The target is a DUF4136 domain-containing protein.

Target sequence: MTYAKAVVSACLLLSLCQCDKVMSALKPAKAPPGPFAYTLRLDMTPAAAARMKEKDYHLNVHAFYYGRAVVPKAANADELNRIQLGYELNPFPADTRAMAMTGEGIDSRLFGQIEDEQPYVLITVYAVNRGNFENDMLTCNNYINQIAEVRKTAAVVRCHLQGEAG

Starting nanobody, numbered sequentially along the chain: EVQLLESGGGLVQPGGSLRLSCAASGRGFGRMMFAWFRQAPGKERELVSEIINLSTPDYADSVKGRFTISRDNSKNTLYLQMNSLKPEDTAVYYCNALEPVGPRFETYWGQGTLVTVSS

Backbone model:
Amino acid sequence: MTYAKAVVSACLLLSLCQCDKVMSALKPAKAPPGPFAYTLRLDMTPAAAARMKEKDYHLNVHAFYYGRAVVPKAANADELNRIQLGYELNPFPADTRAMAMTGEGIDSRLFGQIEDEQPYVLITVYAVNRGNFENDMLTCNNYINQIAEVRKTAAVVRCHLQGEAG
Amino acid sequence: EVQLLESGGGLVQPGGSLRLSCAASGRGFGRMMFAWFRQAPGKERELVSEIINLSTPDYADSVKGRFTISRDNSKNTLYLQMNSLKPEDTAVYYCNALEPVGPRFETYWGQGTLVTVSS
């Protein structure tokens, strides 16, 4: 039996979980993550987590990428002096607690217009039930940081039920 | 469509206090970012305070330590507690909300409430 056949046989004896890890190691190399990719982690209270299981919910993560305008009141800046660089709007299953964010929406051509050429991210998270936002039952902290800092330590967003005692 | 209505302005002596309220109607209050702006006579509108990250509200240097921004999600209301008021604080105060909508923010403004601090 050749070496290649022995390797295939060993893979077939692994569990699905372990086989998935072996298959990932054998896949062709993916393109490296972009320079702005980062991880978002959600911390939910037990009550919020339980409520997300009771209904047909999913999570929307909206990442707004911006820089602080160098020119005061620049025409492309908002009322808080922020120039939009891009965004990510990603749906996730309701039980997702760790999300890979690509940062691919960041338009680096605008960096000359922002302070220190430093992009920021503003992350908002909310629950969606069959496309309806009117019954916001999940309250999550907004998260703001420089992309460079988020890449070192991951974003953490905390969520609780609206009206939950703090 | 979000509508914002400010209240709580008035005439106050230096050193006094006022509490401004901004009642919001419509959906999505919990995901909105809020700020207070003010505009003194003959001056440009300036940012006073913002509450975007619930753990770290931010303030203009001129009001830091005297003003406190807060929000009550159960009442859909934003507040500005203004203590140790000075004549320089005289202005029309505006509530502002930003709602993330795809690649941009939608901006909402109240009509303003006048605060006069008489010397």
């Amino acid at each position: 039996m050749t070496y290649a056949k022995a390797v295939v046989s060993a893979c077939l004896l692994l569990s699905l979980c372990q086989c998935d890890k072996v298959m990932s190691a054998l896949k062709p190399a993916k393109a490296p993550p972009g320079p702005f990719a980062y991880t978002l982690r959600l911390d939910m209270t037990p009550a919020a987590a339980a409520r997300m299981k009771e209904k047909d919910y999913h999570l929307n993560v909206h990442a707004f990428y911006y820089g602080r305008a160098v020119v005061p009141k620049a025409a492309n800046a908002d009322e808080l002096n922020r120039i939009q660089l891009g965004y990510e709007l990603n749906p996730f299953p309701a039980d997702t607690r760790a999300m890979a964010m690509t940062g691919e929406g960041i338009d680096s051509r605008l960096f000359g217009q922002i302070e220190d050429e430093q992009p920021y991210v503003l992350i908002t998270v909310y629950a969606v039930n069959r496309g309806n936002f009117e019954n916001d039952m999940l309250t999550c902290n907004n998260y703001i940081n420089q992309i460079a800092e988020v890449r070192k330590t991951a974003a953490v967003v905390r969520c609780h039920l609206q009206g939950e005692a703090g | 469509e979000v509508q914002l209505l400010e209240s709580g302005g008035g005439l106050v002596q230096p050193g006094g206090s006022l509490r401004l309220s901004c009642a919001a109607s419509g959906r999505g209050f919990g995901r909105m970012m809020f700020a207070w702006f003010r505009q003194a006579p003959g001056k440009e509108r300036e940012l006073v305070s913002e509450i975007i990250n619930l753990s770290t509200p931010d303030y203009a240097d001129s009001v830091k330590g005297r003003f406190t921004i807060s929000r009550d999600n159960s009442k859909n209301t934003l507040y500005l507690q203004m203590n140790s008021l000075k004549p320089e604080d005289t202005a029309v105060y505006y509530c502002n909300a930003l709602e993330p909508v795809g690649p941009r923010f939608e901006t909402y403004w109240g009509q303003g409430t006048l605060v006069t601090v008489s010397s």

All structures and binding outcomes here are model predictions, with nothing measured at the bench.

## Trial 1

With G30->S + M33->A + I52->L, the modelled interface deteriorates. In the starting nanobody, M33 in CDR1 and I52 in CDR2 both rest against target L122, and I52 also reaches target I144. Alanine would leave a gap on this hydrophobic patch, but the variant has no reliable pose to confirm that. The starting sequence remains the working design.

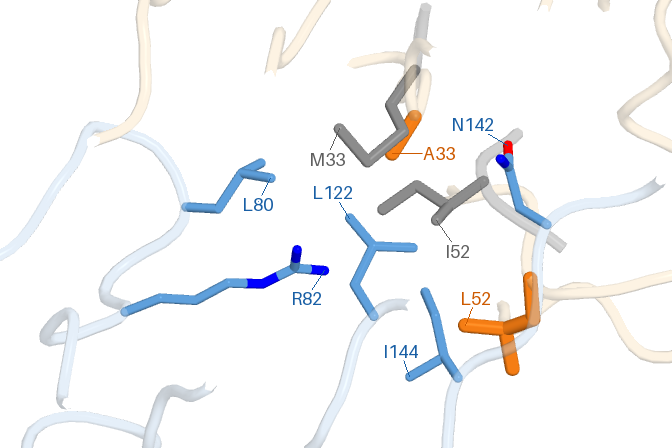
I52->L and M33->A near target L122 and I144, with old side chains gray, new ones orange and target residues blue. Throughout, dashed lines are the polar contacts of just the one model drawn; some don't hold up in repeat predictions, and the text doesn't count them.

## Trial 2

G30->S + I52->L + F105->L gives a better predicted binder and becomes the working design. S30 hydrogen-bonds to target D136, where glycine made no lasting contact, and binder R31 gains a salt bridge to target E134. L52 keeps target I144 and L105, in CDR3, keeps target F64, although both let go of L122. The first two replacements also appeared in trial 1, which points toward M33->A as the liability there, though F105->L may contribute here.

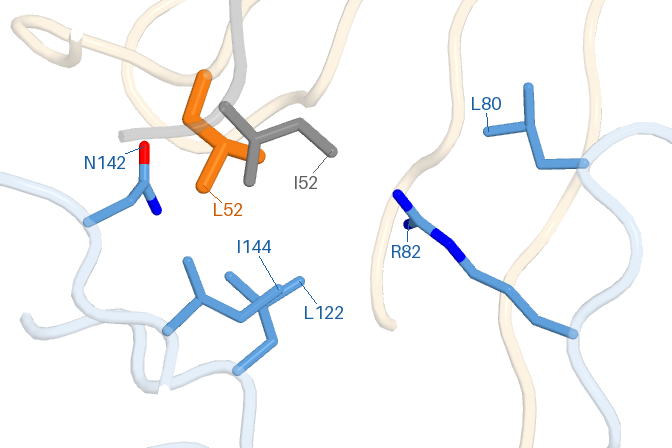
I52->L beside target L122, N142 and I144.

## Trial 3

The modelled interface deteriorates sharply with S30->R + N53->L + V101->P. Arginine removes the small hydroxyl that bonded to target D136. N53 held target N142 through its backbone, which leucine could in principle still do, while proline restricts CDR3 at a position with no stable contact. No convincing pose emerges, so the cause stays open.

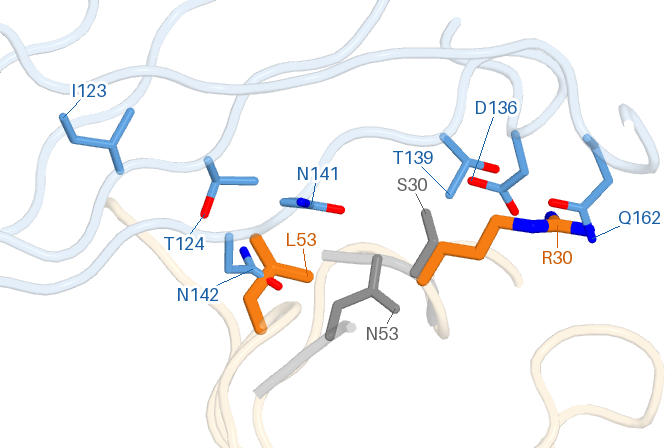
N53->L and S30->R, overlaid on the earlier pose, near target D136, N141 and N142.

## Trial 4

M33->A + L54->N + T107->S makes a much poorer predicted binder, again without a dependable pose. Binder M33 lay against target L122 and L54 against target T139 and N141, whereas T107 had no consistent partner. Losing nonpolar surface from both CDR1 and CDR2 is a plausible explanation.

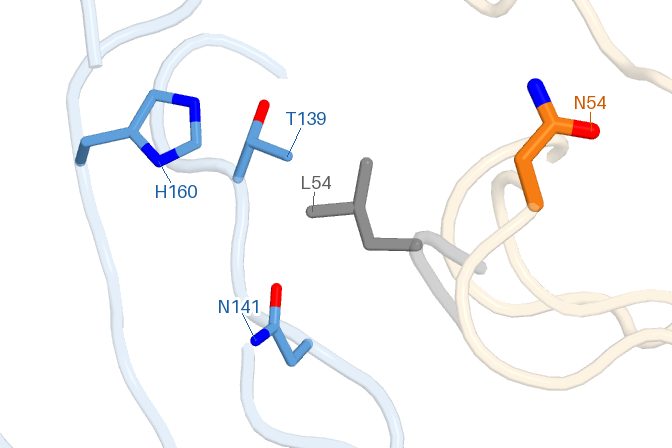
L54->N, superposed on the earlier pose, near target T139 and N141.

## Trial 5

Under G28->Y + S55->L + R104->Y, the modelled interface deteriorates. The original residues only graze the target: G28 at E134 and D136, S55 at N142, and R104 at Q84. Such light contacts do not explain the loss, and the variant cannot be placed with confidence.

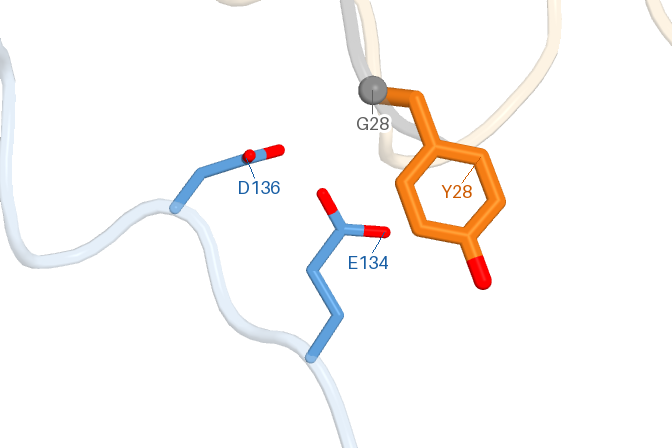
G28->Y, set onto the earlier pose, beside target E134 and D136.

## Trial 6

M33->A + D58->R yields a far poorer predicted binder. The methionine that covered target L122 is cut back, and the charge is reversed at a CDR2 position with no regular contact. As with the earlier A33 variants, no trustworthy pose is found, though D58->R may share the blame.

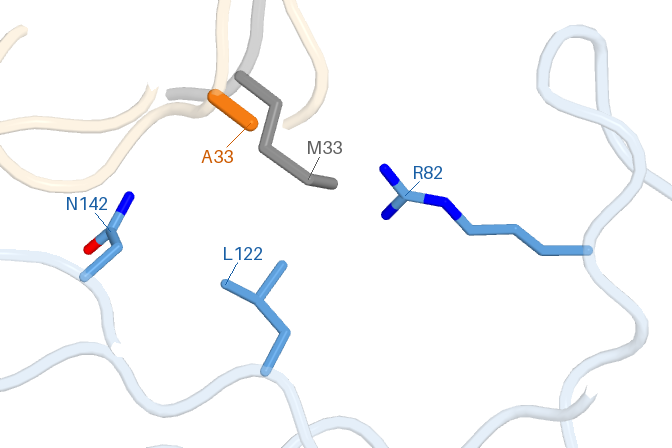
M33->A near target R82, L122 and N142.

## Trial 7

With M32->L + P100->N + G102->D, the modelled interface improves greatly, and this becomes the working design. Binder P100 simply leaned on target H62. N100 keeps that contact, adds target Y87 and T124, and hydrogen-bonds to T124 and the backbone of L122. An amide can both donate and accept hydrogen bonds, which probably suits the polar groups on these strands.

Position 102 trades a backbone bond to target H62 for one to Y87, and the aspartate lies against target Y87 and L89. Binder V101 also bonds to Y87 through its backbone as P103 slips off that ring, and framework R45 pairs with target E79. L32, like the methionine, just brushes target N142. The contacts point to CDR3, without separating its two replacements.

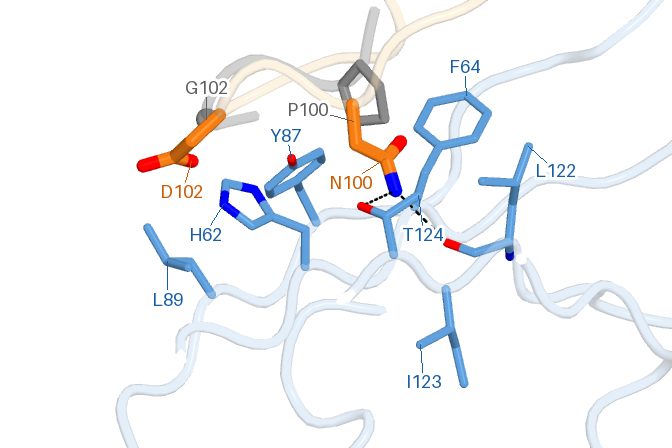
P100->N and G102->D among target H62, Y87, L89, L122 and T124.

## Trial 8

P103->K + R104->V + L105->Y is a much poorer predicted binder, with no credible pose. In the working design, P103 makes a backbone hydrogen bond to target Q84, R104 skims the surface, and L105 sits on target F64. Removing the proline may loosen the loop, and tyrosine brings a hydroxyl to a hydrophobic contact. Size alone seems an unlikely cause, since the starting design accommodated F105.

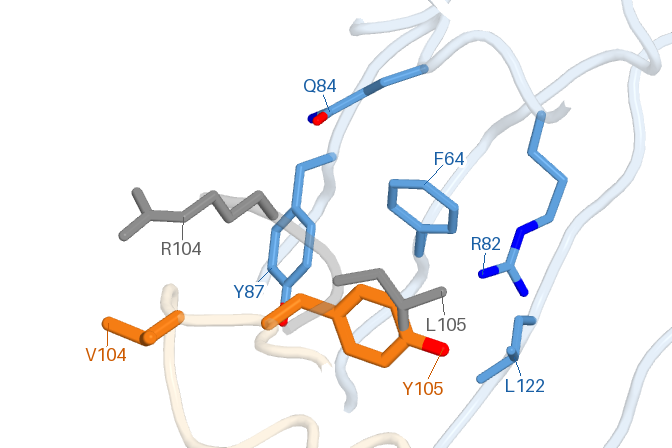
L105->Y and R104->V, overlaid on the earlier pose, near target F64, Q84 and Y87.

## Trial 9

The modelled interface deteriorates badly on making S30->D + L54->I + L98->H. D30 settles against target T139 and H98 against target L80, but I54 loses target N141. Binder R31 gains a backbone bond to target N142 and P103 returns to target Y87, while N100 and V101 lose their hold on Y87 and the R45 salt bridge breaks. Placing a carboxylate near target D136 may be unfavorable, though the changes spread too widely to assign.

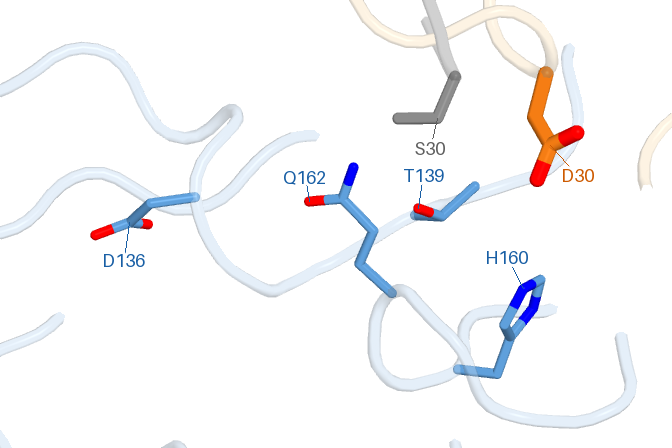
S30->D near target D136 and T139.

## Trial 10

L32->R + L52->Q + R104->F produces a far poorer predicted binder. Binder L32 and R104 touched the target only lightly, but L52 made a hydrophobic contact with target I144. Isoleucine and leucine have both served there, and polar glutamine is probably a worse match. With no reliable pose, this remains an inference.

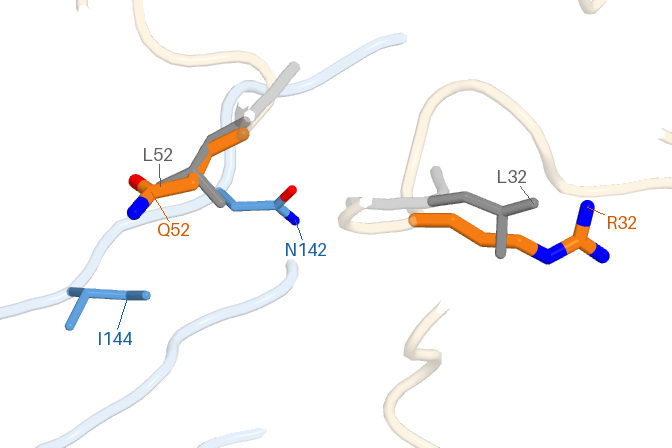
L52->Q and L32->R near target N142 and I144.

## Trial 11

G28->N + L54->I leaves the modelled interface essentially unchanged, and the working design stays. N28 only grazes target D136, where glycine made a backbone hydrogen bond, and I54 rests on target N141 as leucine did. Isoleucine thus appears tolerable here, suggesting that it was not the sole problem in trial 9.

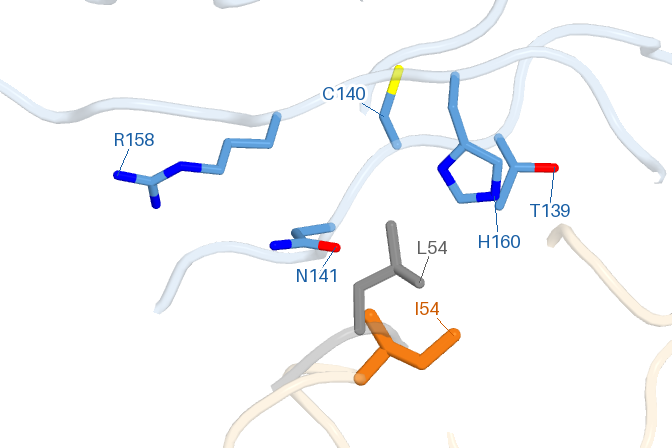
L54->I beside target T139 and N141.

## Trial 12

With R27->K + L54->V + N100->I, the modelled interface deteriorates steeply. Neither residue at position 27 holds the target, and the shorter V54 scarcely reaches target N141. I100 nestles against target H62, F64 and L122, but cannot reproduce the amide's bonds to T124 and the L122 backbone. Binder V101 and D102 also lose their backbone bonds to target Y87, although P103 regains the ring. Hydrophobic packing at position 100 seems a weak substitute for the polar network.

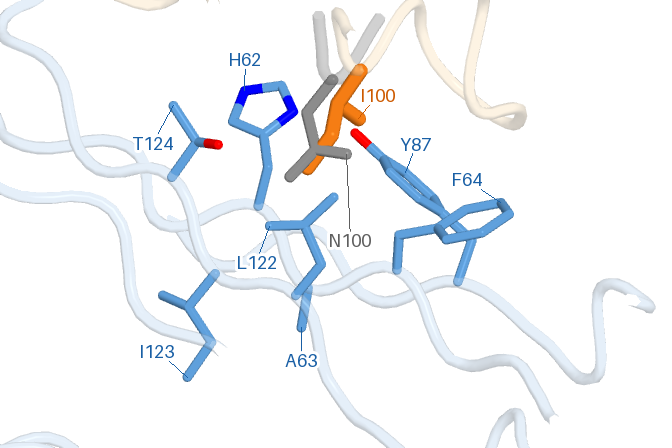
N100->I among target H62, F64, L122 and T124.

## Trial 13

N53->S + E99->F is a poorer predicted binder. Both positions stay marginal: S53 brushes target N142 but no longer N141, and F99 grazes target E134 where glutamate grazed Y126. Next door, binder N100 loses target Y87 and its bond to the L122 backbone, and V101 loses its bond to Y87. This disturbance may outweigh the packing gained by binder E44 on target K73 and P103 on Y87.

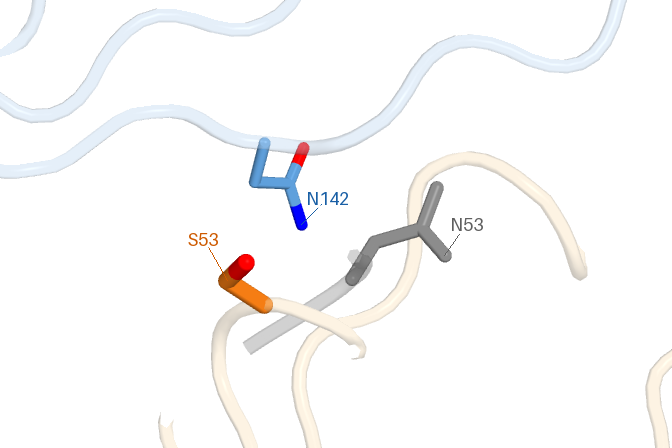
N53->S near target N142, with the old binder laid onto the new pose.

## Trial 14

The modelled interface improves with L98->Q + D102->G, which is carried forward as the working design. At the base of CDR3, leucine hardly met target R82, whereas glutamine hydrogen-bonds to it, as suits an amide oxygen facing a guanidinium group. G102 gives up the packing on target Y87 and L89 but keeps the backbone bond to Y87. Binder V101 switches its backbone bond from Y87 to target H62, and the R45 salt bridge disappears. The aspartate looks dispensable, strengthening the case for N100 in trial 7.

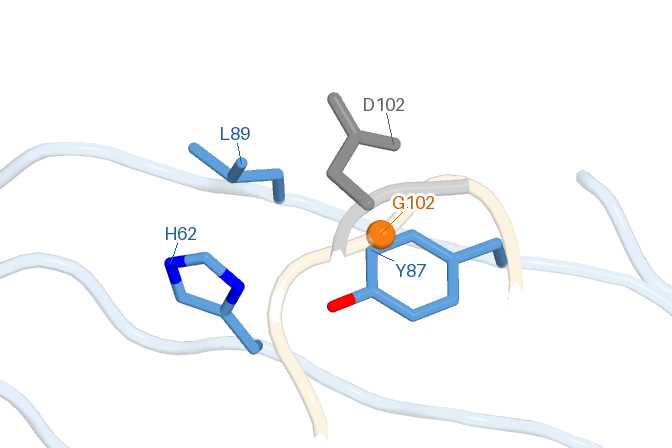
D102->G near target H62, Y87 and L89.

## Trial 15

On this background, M33->A + D58->R makes a much poorer predicted binder and is dropped. M33 lay against target L122 and N142, while A33 only just reaches N142. R58 brings a positive charge close to target R68, and binder N100 loses a hydrogen bond to target Y87. Lost packing and charge repulsion could both contribute.

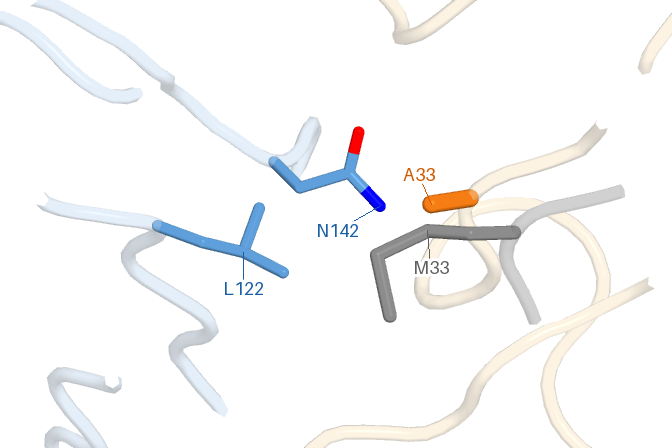
M33->A beside target L122 and N142.

## The final design

The best design overall comes from trial 14 and carries G30->S + M32->L + I52->L + L98->Q + P100->N + F105->L. It is a far better predicted binder than the start, with a confidently modelled interface.

Final sequence: EVQLLESGGGLVQPGGSLRLSCAASGRGFSRLMFAWFRQAPGKERELVSEILNLSTPDYADSVKGRFTISRDNSKNTLYLQMNSLKPEDTAVYYCNAQENVGPRLETYWGQGTLVTVSS

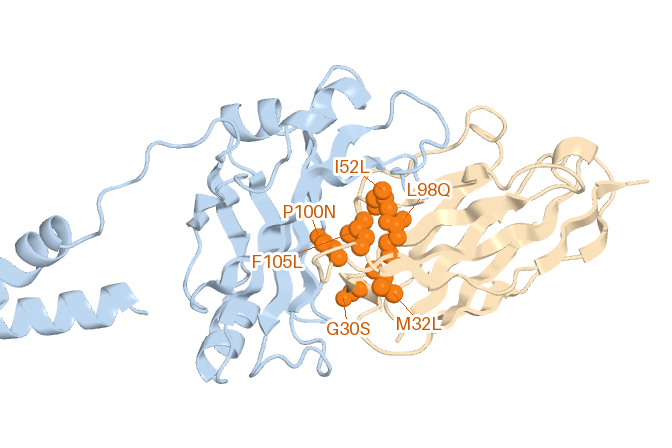
The whole final complex, with the target pale blue, the binder pale orange and side chains that differ from the start as orange spheres.

The predictions favor a CDR3 that hydrogen-bonds to the target's strands. Binder N100 is central, linking target H62, Y87, L122, T124 and Y126, while Q98 offers an amide to target R82. Binder residues 101 to 103 use their backbone to hold target H62, Y87 and Q84, and glycine suffices at 102.

Around this, the predictions favor nonpolar side chains: binder M33 on target L122, L105 on F64 and L122, L52 on I144, and leucine or isoleucine at 54 on N141. Framework F37, L47 and W109, never varied, cover target E79 and L80. Salt bridges join binder R31 to target D136 and binder E44 to target K73.

The changes to avoid, each seen only alongside others, are shortening M33, making 52 or 54 polar, making 100 hydrophobic, putting a charge at 30, and placing arginine at 58 near target R68.